A glutamate lies among hydrophobic side chains on one strand of the target, a DUF4864 domain-containing protein from Aminobacter carboxidus. The binder is a nanobody facing these strands and the target's C-terminal end. Structures and outcomes here all come from prediction, not from measurement.

Target: MRSAAIALMLLVLALPARADHFSIHEVQKTITEQITAFRSGDHARAYELSAPNVRENYPTLASYMALIKDSFQPIADARAFVFGPVDEINISTITQEVIIEGSDGGTYQAFYTLELQGDGVWRITGVTIQQANDRLI

Starting nanobody: QVQLQESGGGLVQPGGSLRLSCAASGFTIINAFMRWYRQAPGEEREFVAFIAGDNGYTNYADSVKGRFTISRDNGKNTLYLQMNSLKPEDTAVYFCVALIGGGRYSWGQGTQVTVSS

Computed backbone of the complex, before any changes:
């Protein structure tokens, strides 16, 4: 009779298949803080929550706020928002959908991309926005 | 699976009150834009009321402002519409509607409200 080899199974902590709940919480915290900063007129805080690539392209607060008002007005004057699905691009890059009610009464989908920075903070590297198709029957 | 189930409709005299409920399952209502719509016979669907966000931001159609109150109980995952001072023109099927994200929205089957003397 041949002896069966007993393999000792190492207990491996469950690895997140997607972004872990702490990273998602920190991503959502950054977005919430930026929308709150826009609502309160704390534009310097909103700018700080953007990643270096954004600040390189818009190197002054004035140029950043001009972009926001020109292309992202529903975010700048958001009346309400909720978080939609999150998508982990990789361990340090997360995309978060945000549904926004603008002051114009319109409903928008915003797709935020955030990257984990060297200081441990998740910062916004990009946003795309489109009007939600809520007029469909 | 996402489901919305309305209840609380019925027949009421002008000036009366009703409270509609919408029990949600398959998602958390605090994470959605929640709305009431209504549709009278032969008419297009009409926006009634909206609630969203952690702060519970609300908005109303002018025709119901001051008479209707939208609210939610996040612990019961349930949306409400308190309808006071009801008028014959409020007669309609009332729908609970959720926009959940990812381009998805869901409609309940509706509950009939009839305001008649």
């Amino acid at each position: 009779m041949r002896s069966a080899a007993i393999a000792l199974m190492l207990l491996v902590l469950a690895l997140p298949a997607r972004a872990d709940h702490f990273s998602i919480h920190e991503v959502q915290k950054t977005i919430t803080e930026q929308i709150t900063a826009f609502r309160s007129g704390d534009h310097a805080r909103a700018y700080e929550l953007s990643a270096p690539n954004v600040r390189e392209n818009y190197p002054t607060l004035a140029s950043y706020m001009a972009l926001i008002k020109d292309s992202f007005q529903p975010i700048a004057d958001a009346r309400a928002f909720v978080f939609g699905p999150v998508d982990e691009i990789n361990i340090s890059t997360i995309t978060q959908e945000v549904i926004i009610e603008g002051s114009d009464g319109g409903t928008y989908q915003a797709f935020y991309t955030l990257e984990l920075q060297g200081d441990g903070v998740w910062r916004i590297t990009g946003v795309t926005i489109q009007q939600a198709n809520d007029r469909l029957i | 699976q996402v489901q919305l189930q309305e209840s609380g409709g019925g027949l009421v005299q002008p000036g009366g009150s009703l409270r509609l409920s919408c029990a949600a399952s398959g998602f958390t209502i605090i994470n959605a834009f929640m709305r009431w719509y209504r549709q009278a016979p032969g008419e297009e669907r009409e926006f009634v009321a909206f609630i969203a966000g952690d702060n519970g931001y609300t908005n109303y159609a002018d025709s119901v402002k001051g008479r209707f109150t939208i609210s939610r109980d996040n612990g019961k995952n349930t949306l409400y519409l308190q309808m006071n001072s009801l008028k014959p023109e409020d007669t309609a099927v009332y729908f609970c509607v959720a926009l959940i994200g990812g381009g998805r929205y869901s409609w309940g089957q509706g509950t009939q409200v009839t305001v008649s003397s």

Numbering runs sequentially along each chain, not by an antibody scheme. Each step swaps nanobody residues in the incumbent, the best design so far.

## Step 1: Gly101

Q: What is the verdict on Gly101 to Arg, in CDR3?

A: Strongly detrimental, by prediction. Glycine grazes the target's Pro85, Glu97 and Ile99, while the arginine variant cannot be placed reliably. The loop may need glycine's small size or backbone freedom.

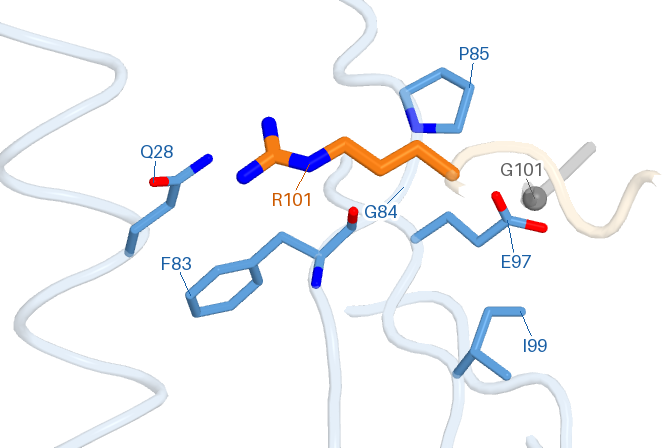
Gly101 to Arg near target Pro85, Glu97 and Ile99, with the old side chain gray, the new orange and target residues blue. Only one of the repeated predictions is pictured each time, with dashes for its possible hydrogen bonds; the description keeps to bonds found in a majority of the models.

## Step 2: Arg35

Q: Does Arg35 to Phe, in CDR1, make a better or a worse binder?

A: A far worse one, as modelled. Arginine forms salt bridges with the target's Glu101 and Asp134 and a hydrogen bond to its Thr107. Phenylalanine can supply neither, which probably explains the uncertain docking.

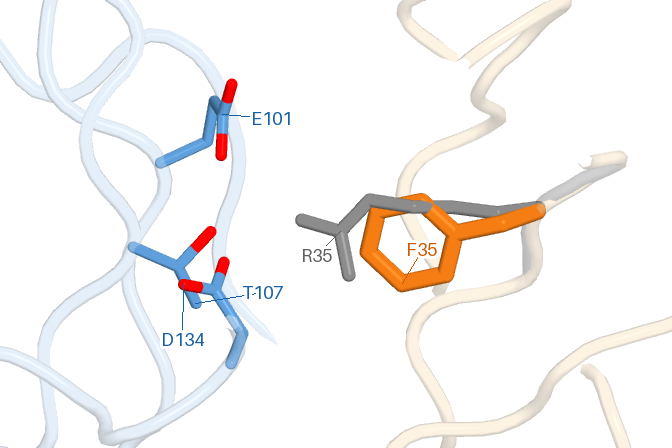
Arg35 to Phe, overlaid on the earlier pose, with target Glu101, Thr107 and Asp134.

## Step 3: Gly103

Q: Does the Gly103 to Arg variant outperform the incumbent?

A: No, it is predicted to fall far short. This CDR3 glycine only brushes the target's Glu97 and Gln109. Despite the nearby acid, arginine yields no dependable complex, perhaps because it crowds the loop.

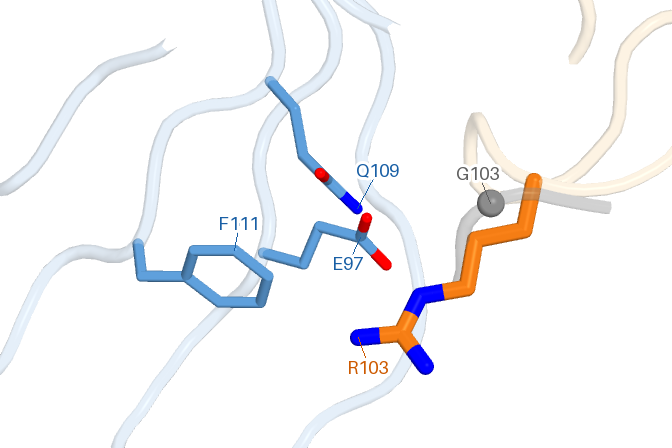
Gly103 to Arg beside target Glu97, Gln109 and Phe111.

## Step 4: Arg35

Q: Is Arg35 to Ala neutral for binding?

A: No, the computed loss is large, and no clear binding mode emerges. Since a small replacement fares like a bulky one, the likely cause is losing arginine's charge and hydrogen bonding.

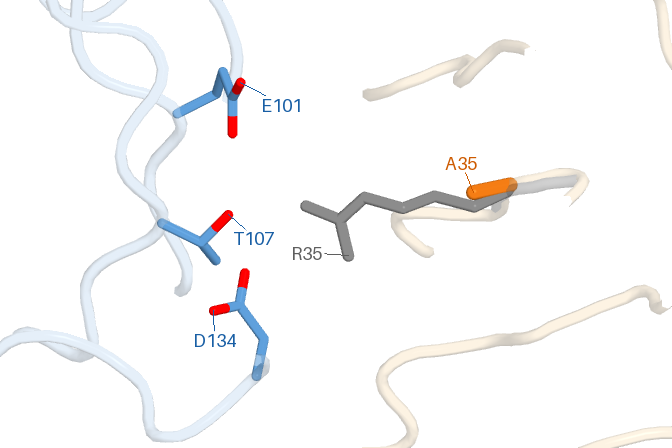
Arg35 to Ala, overlaid on the earlier pose, with target Glu101, Thr107 and Asp134.

## Step 5: Asn31 and Phe50

Q: What is the verdict on Asn31 to Gly with Phe50 to Leu?

A: Beneficial in the prediction, so the pair enters the incumbent. Position 31 in CDR1 still skims the target's Val82 and Phe83, and position 50 in CDR2 still rests against its Glu101. The nanobody's Phe33 gains contact with target Ala80. Smaller side chains may allow closer seating, but neither swap can be credited alone.

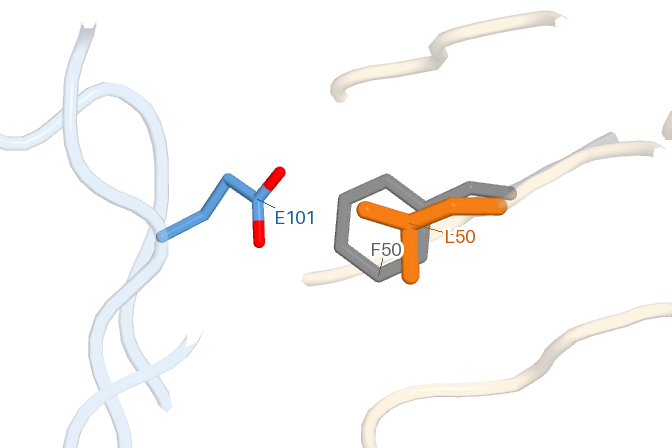
Phe50 to Leu beside target Glu101.

## Step 6: Phe33

Q: Would Phe33 to Leu, in CDR1, give a better or a worse binder?

A: A much worse one is expected. The ring lies across the target's Ala80, Phe81, Val82, Ile99, Ile100, Glu101 and Thr107. With leucine the placement becomes doubtful, suggesting that this patch needs a broad, flat partner.

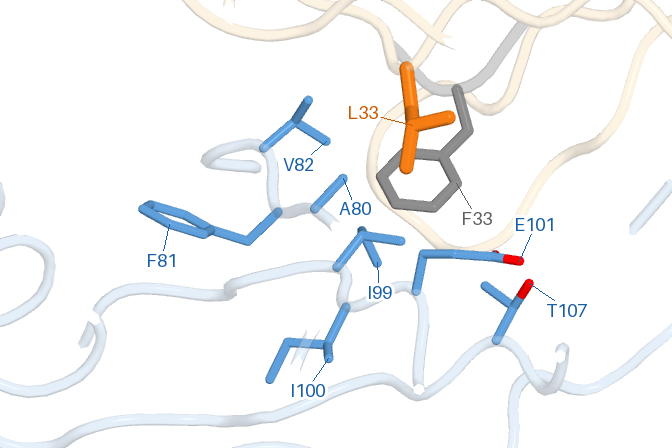
Phe33 to Leu among target Ala80 to Val82, Ile99 to Glu101, and Thr107.

## Step 7: Val97

Q: Is it fair to say that Val97 to Lys beats the incumbent?

A: Yes, by a wide predicted margin, and it is carried forward. Valine, at the base of CDR3, has no lasting target contact. Lysine hydrogen-bonds to the backbone of the target's Arg135 and Ile137 and leans against Ile137. Its long, positive side chain probably anchors the target's tail, outweighing the lost contacts of nanobody Phe33 with target Ala80 and nanobody Trp107 with target Ile137.

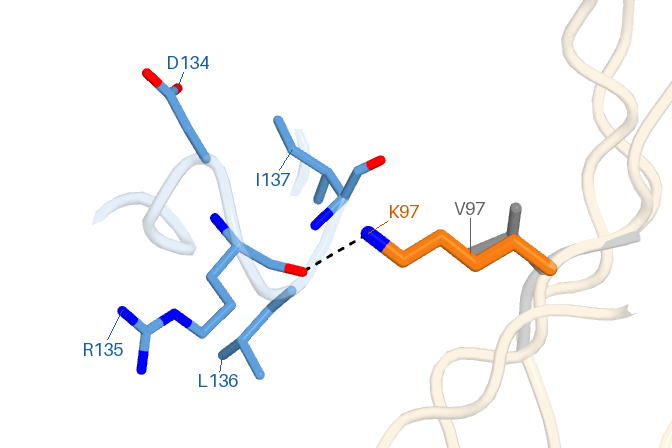
Val97 to Lys beside target Asp134, Arg135, Leu136 and Ile137.

## Step 8: Arg35 and Tyr57

Q: Is Arg35 to Asp with Tyr57 to Leu a neutral change?

A: No, it is modelled as very harmful, with no trustworthy docking. In the incumbent, Arg35 hydrogen-bonds to target Thr107 and touches Ile137, while Tyr57 in CDR2 covers target Arg79, Ala80 and Glu101. Aspartate may repel the target's acids and leucine lacks a ring, but their effects cannot be separated.

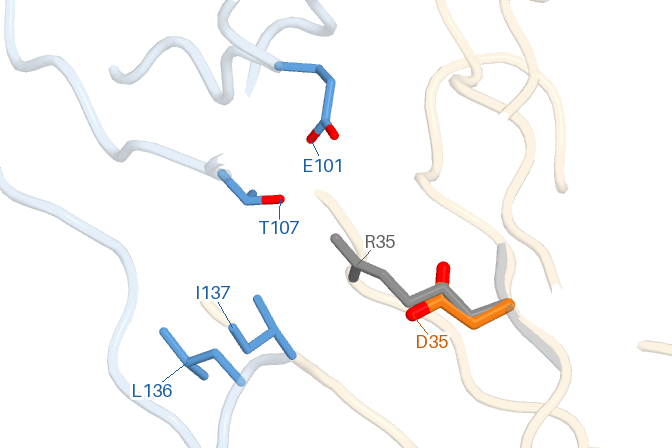
Arg35 to Asp, overlaid on the earlier pose, with target Glu101, Thr107, Leu136 and Ile137.

## Step 9: Tyr105

Q: What is the verdict on Tyr105 to Asn, in CDR3?

A: Heavily detrimental, as computed. Tyrosine presses against the target's Arg135 and Leu136, whereas asparagine merely grazes Leu136. Nanobody Phe33 regains target Ala80 but loses Thr107, and nanobody Leu50 leaves target Glu101. The ring seems to steady the wider interface.

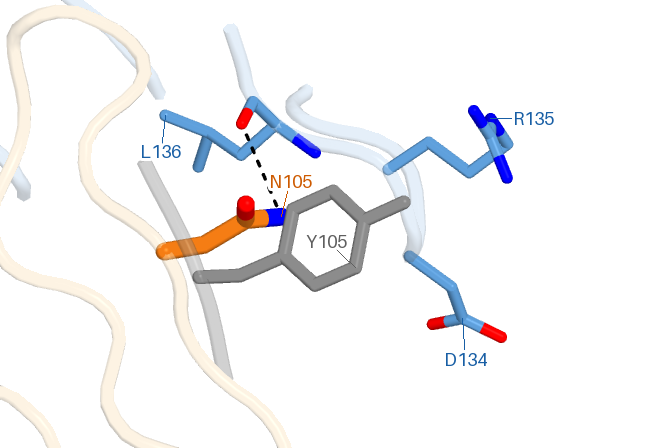
Tyr105 to Asn beside target Asp134, Arg135 and Leu136.

## Step 10: Ile100

Q: Does Ile100 to His, in CDR3, help or hurt binding?

A: It is predicted to hurt greatly. Isoleucine hardly reaches the target's Ile99, and histidine keeps no consistent contact. So small a change in contacts does not explain the drop.

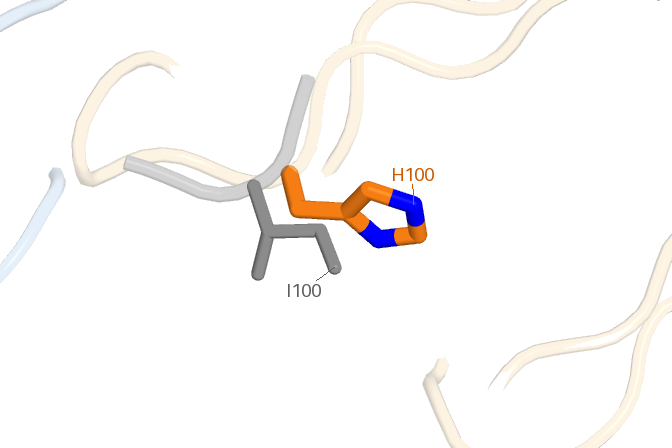
Ile100 to His, with no target residue near enough to draw.

## Step 11: Phe33

Q: Does the Phe33 to Thr variant outperform the incumbent?

A: No, its expected binding is far weaker, and its position on the target is unresolved. Small, polar threonine presumably cannot span the target's Val82, Ile99, Ile100, Glu101 and Thr107 as the ring does.

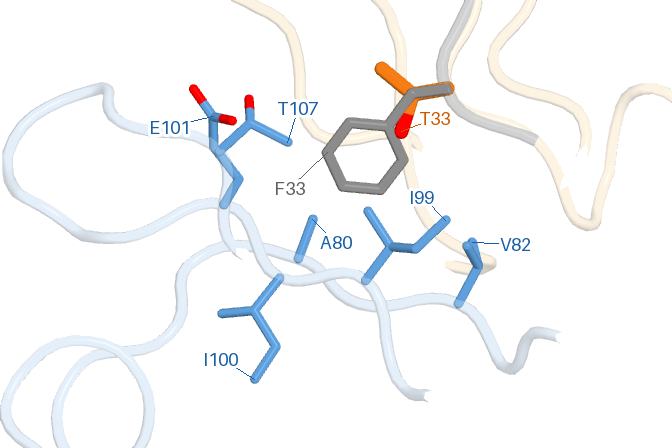
Phe33 to Thr, overlaid on the earlier pose, with target Ala80, Val82, Ile99 to Glu101, and Thr107.

## Step 12: Ile100 and Gly103

Q: Is Ile100 to Gly with Gly103 to Ser neutral?

A: No, the prediction is much worse and offers no convincing complex. The original residues only brush target Ile99 and Leu136, respectively. Either swap might alter the shape of CDR3.

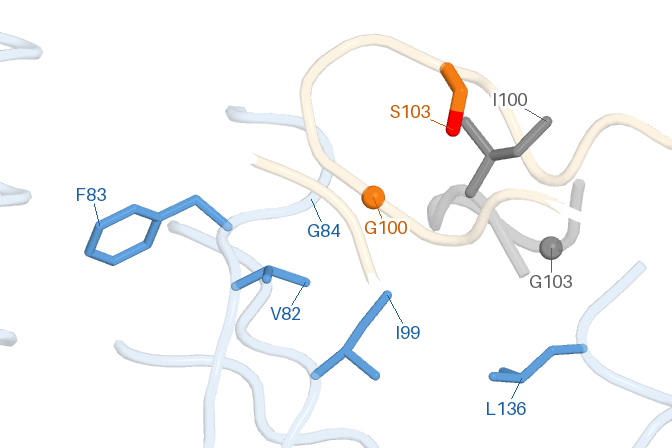
Ile100 to Gly and Gly103 to Ser near target Val82, Phe83, Ile99 and Leu136.

## Step 13: Tyr57

Q: What is the verdict on Tyr57 to Glu?

A: Sharply detrimental in the model, which cannot settle on a pose. Glutamate could in principle pair with target Arg79, but it gives up the ring lying over that residue, Ala80 and Glu101. It may also repel target Glu101.

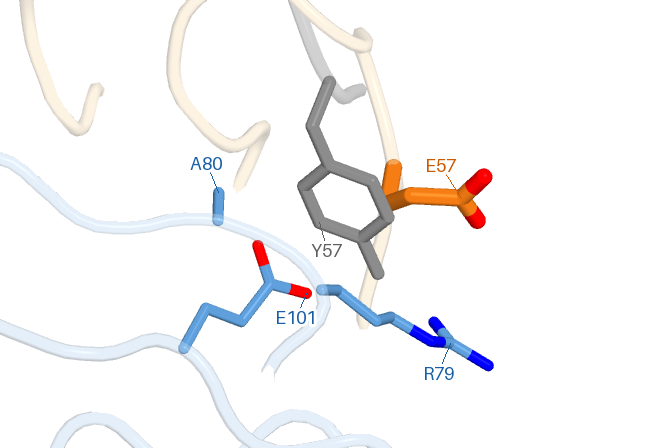
Tyr57 to Glu beside target Arg79, Ala80 and Glu101.

## Step 14: Leu50 and Gly53

Q: Do Leu50 to Phe and Gly53 to Asn make a better or a worse binder?

A: A far worse one by computation, without a reliable fit. In CDR2, Leu50 meets target Glu101, and Gly53 skims target Phe81 and Val82. The starting design accommodates Phe50, so suspicion falls on crowding by Asn53, though this is not isolated.

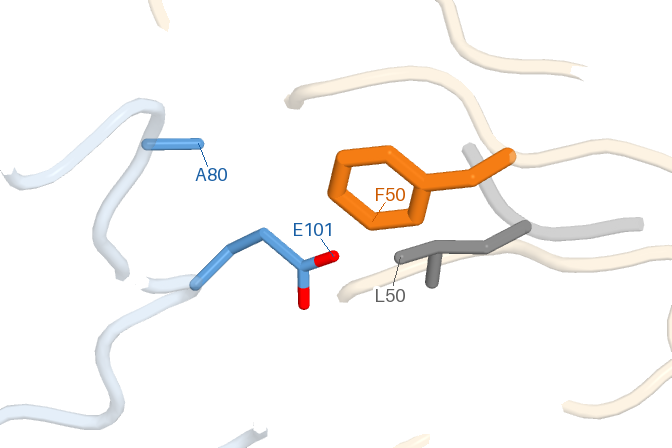
Leu50 to Phe beside target Ala80 and Glu101.

## Step 15: Asn55

Q: Is it true that Asn55 to Tyr, in CDR2, outperforms the incumbent?

A: Yes, it is predicted to bind better and becomes the incumbent. Asparagine just reaches target Arg79, and tyrosine holds no steady contact. Elsewhere, the nanobody's framework Tyr37 gains contact with target Ile137. Any benefit seems indirect, as the new ring's contacts do not explain it.

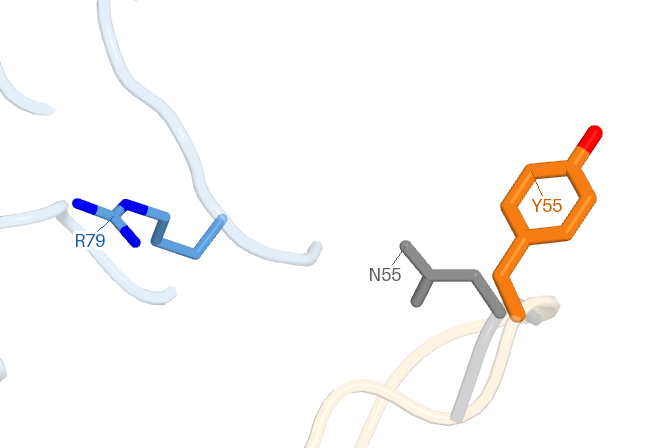
Asn55 to Tyr near target Arg79.

## Step 16: Gly101 and Tyr105

Q: Is Gly101 to Glu with Tyr105 to Thr a neutral change?

A: No, a large loss is predicted, and the docking is uncertain. One swap puts an acid near the target's Glu97, and the other removes the ring from its Arg135 and Leu136. Either could be responsible.

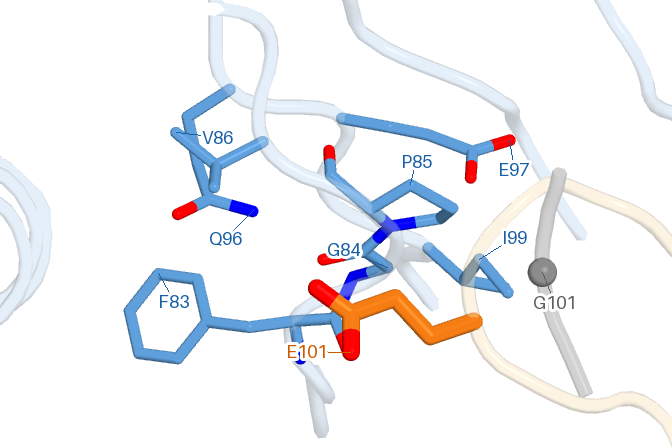
Gly101 to Glu, overlaid on the earlier pose, with target Pro85, Glu97 and Ile99.

## Step 17: Gly101

Q: What is the verdict on Gly101 to Ser?

A: Strongly detrimental, as modelled. Even this small side chain beside target Pro85, Glu97 and Ile99 leaves no credible pose, suggesting a tight fit or a backbone bend that suits glycine.

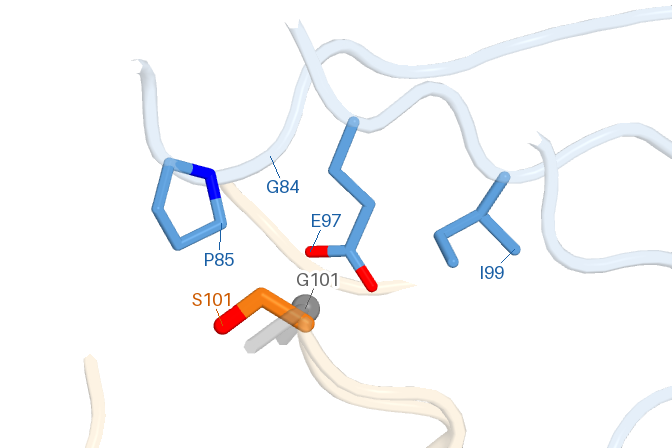
Gly101 to Ser beside target Gly84, Pro85, Glu97 and Ile99.

## The overall best

The best design comes from step 15 and carries Asn31 to Gly, Phe50 to Leu, Asn55 to Tyr and Val97 to Lys. It is predicted to bind far better than the start, through a confidently modelled interface.

Final nanobody: QVQLQESGGGLVQPGGSLRLSCAASGFTIIGAFMRWYRQAPGEEREFVALIAGDYGYTNYADSVKGRFTISRDNGKNTLYLQMNSLKPEDTAVYFCKALIGGGRYSWGQGTQVTVSS

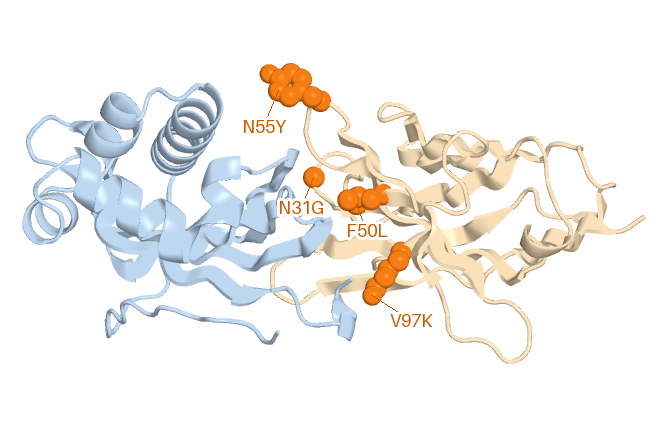
The final complex, with the target pale blue, the nanobody pale orange and changed side chains as orange spheres.

## What the target wants

On the strands, the predictions favor aromatic rings: nanobody Phe33 across the patch around target Val82 and Ile99, and nanobody Tyr57 over target Arg79 and Ala80. Target Glu101 suits a positive partner, the nanobody's Arg35, which also hydrogen-bonds to target Thr107.

At the target's tail, they favor a long donor, the nanobody's Lys97, reaching the backbone of Arg135 and Ile137. Nanobody Tyr105 covers target Arg135 and Leu136, while nanobody Tyr37 touches target Ile137 and hydrogen-bonds to its backbone. Nanobody Leu99 bridges both areas through target Ile99 and Leu136, and the backbone of nanobody Gly102 hydrogen-bonds to target Glu97.

The predictions argue against shrinking the nanobody's rings at 33, 57 and 105, removing the charge at 35, or replacing its Ile100, Gly101 or Gly103, even though those three scarcely touch the target.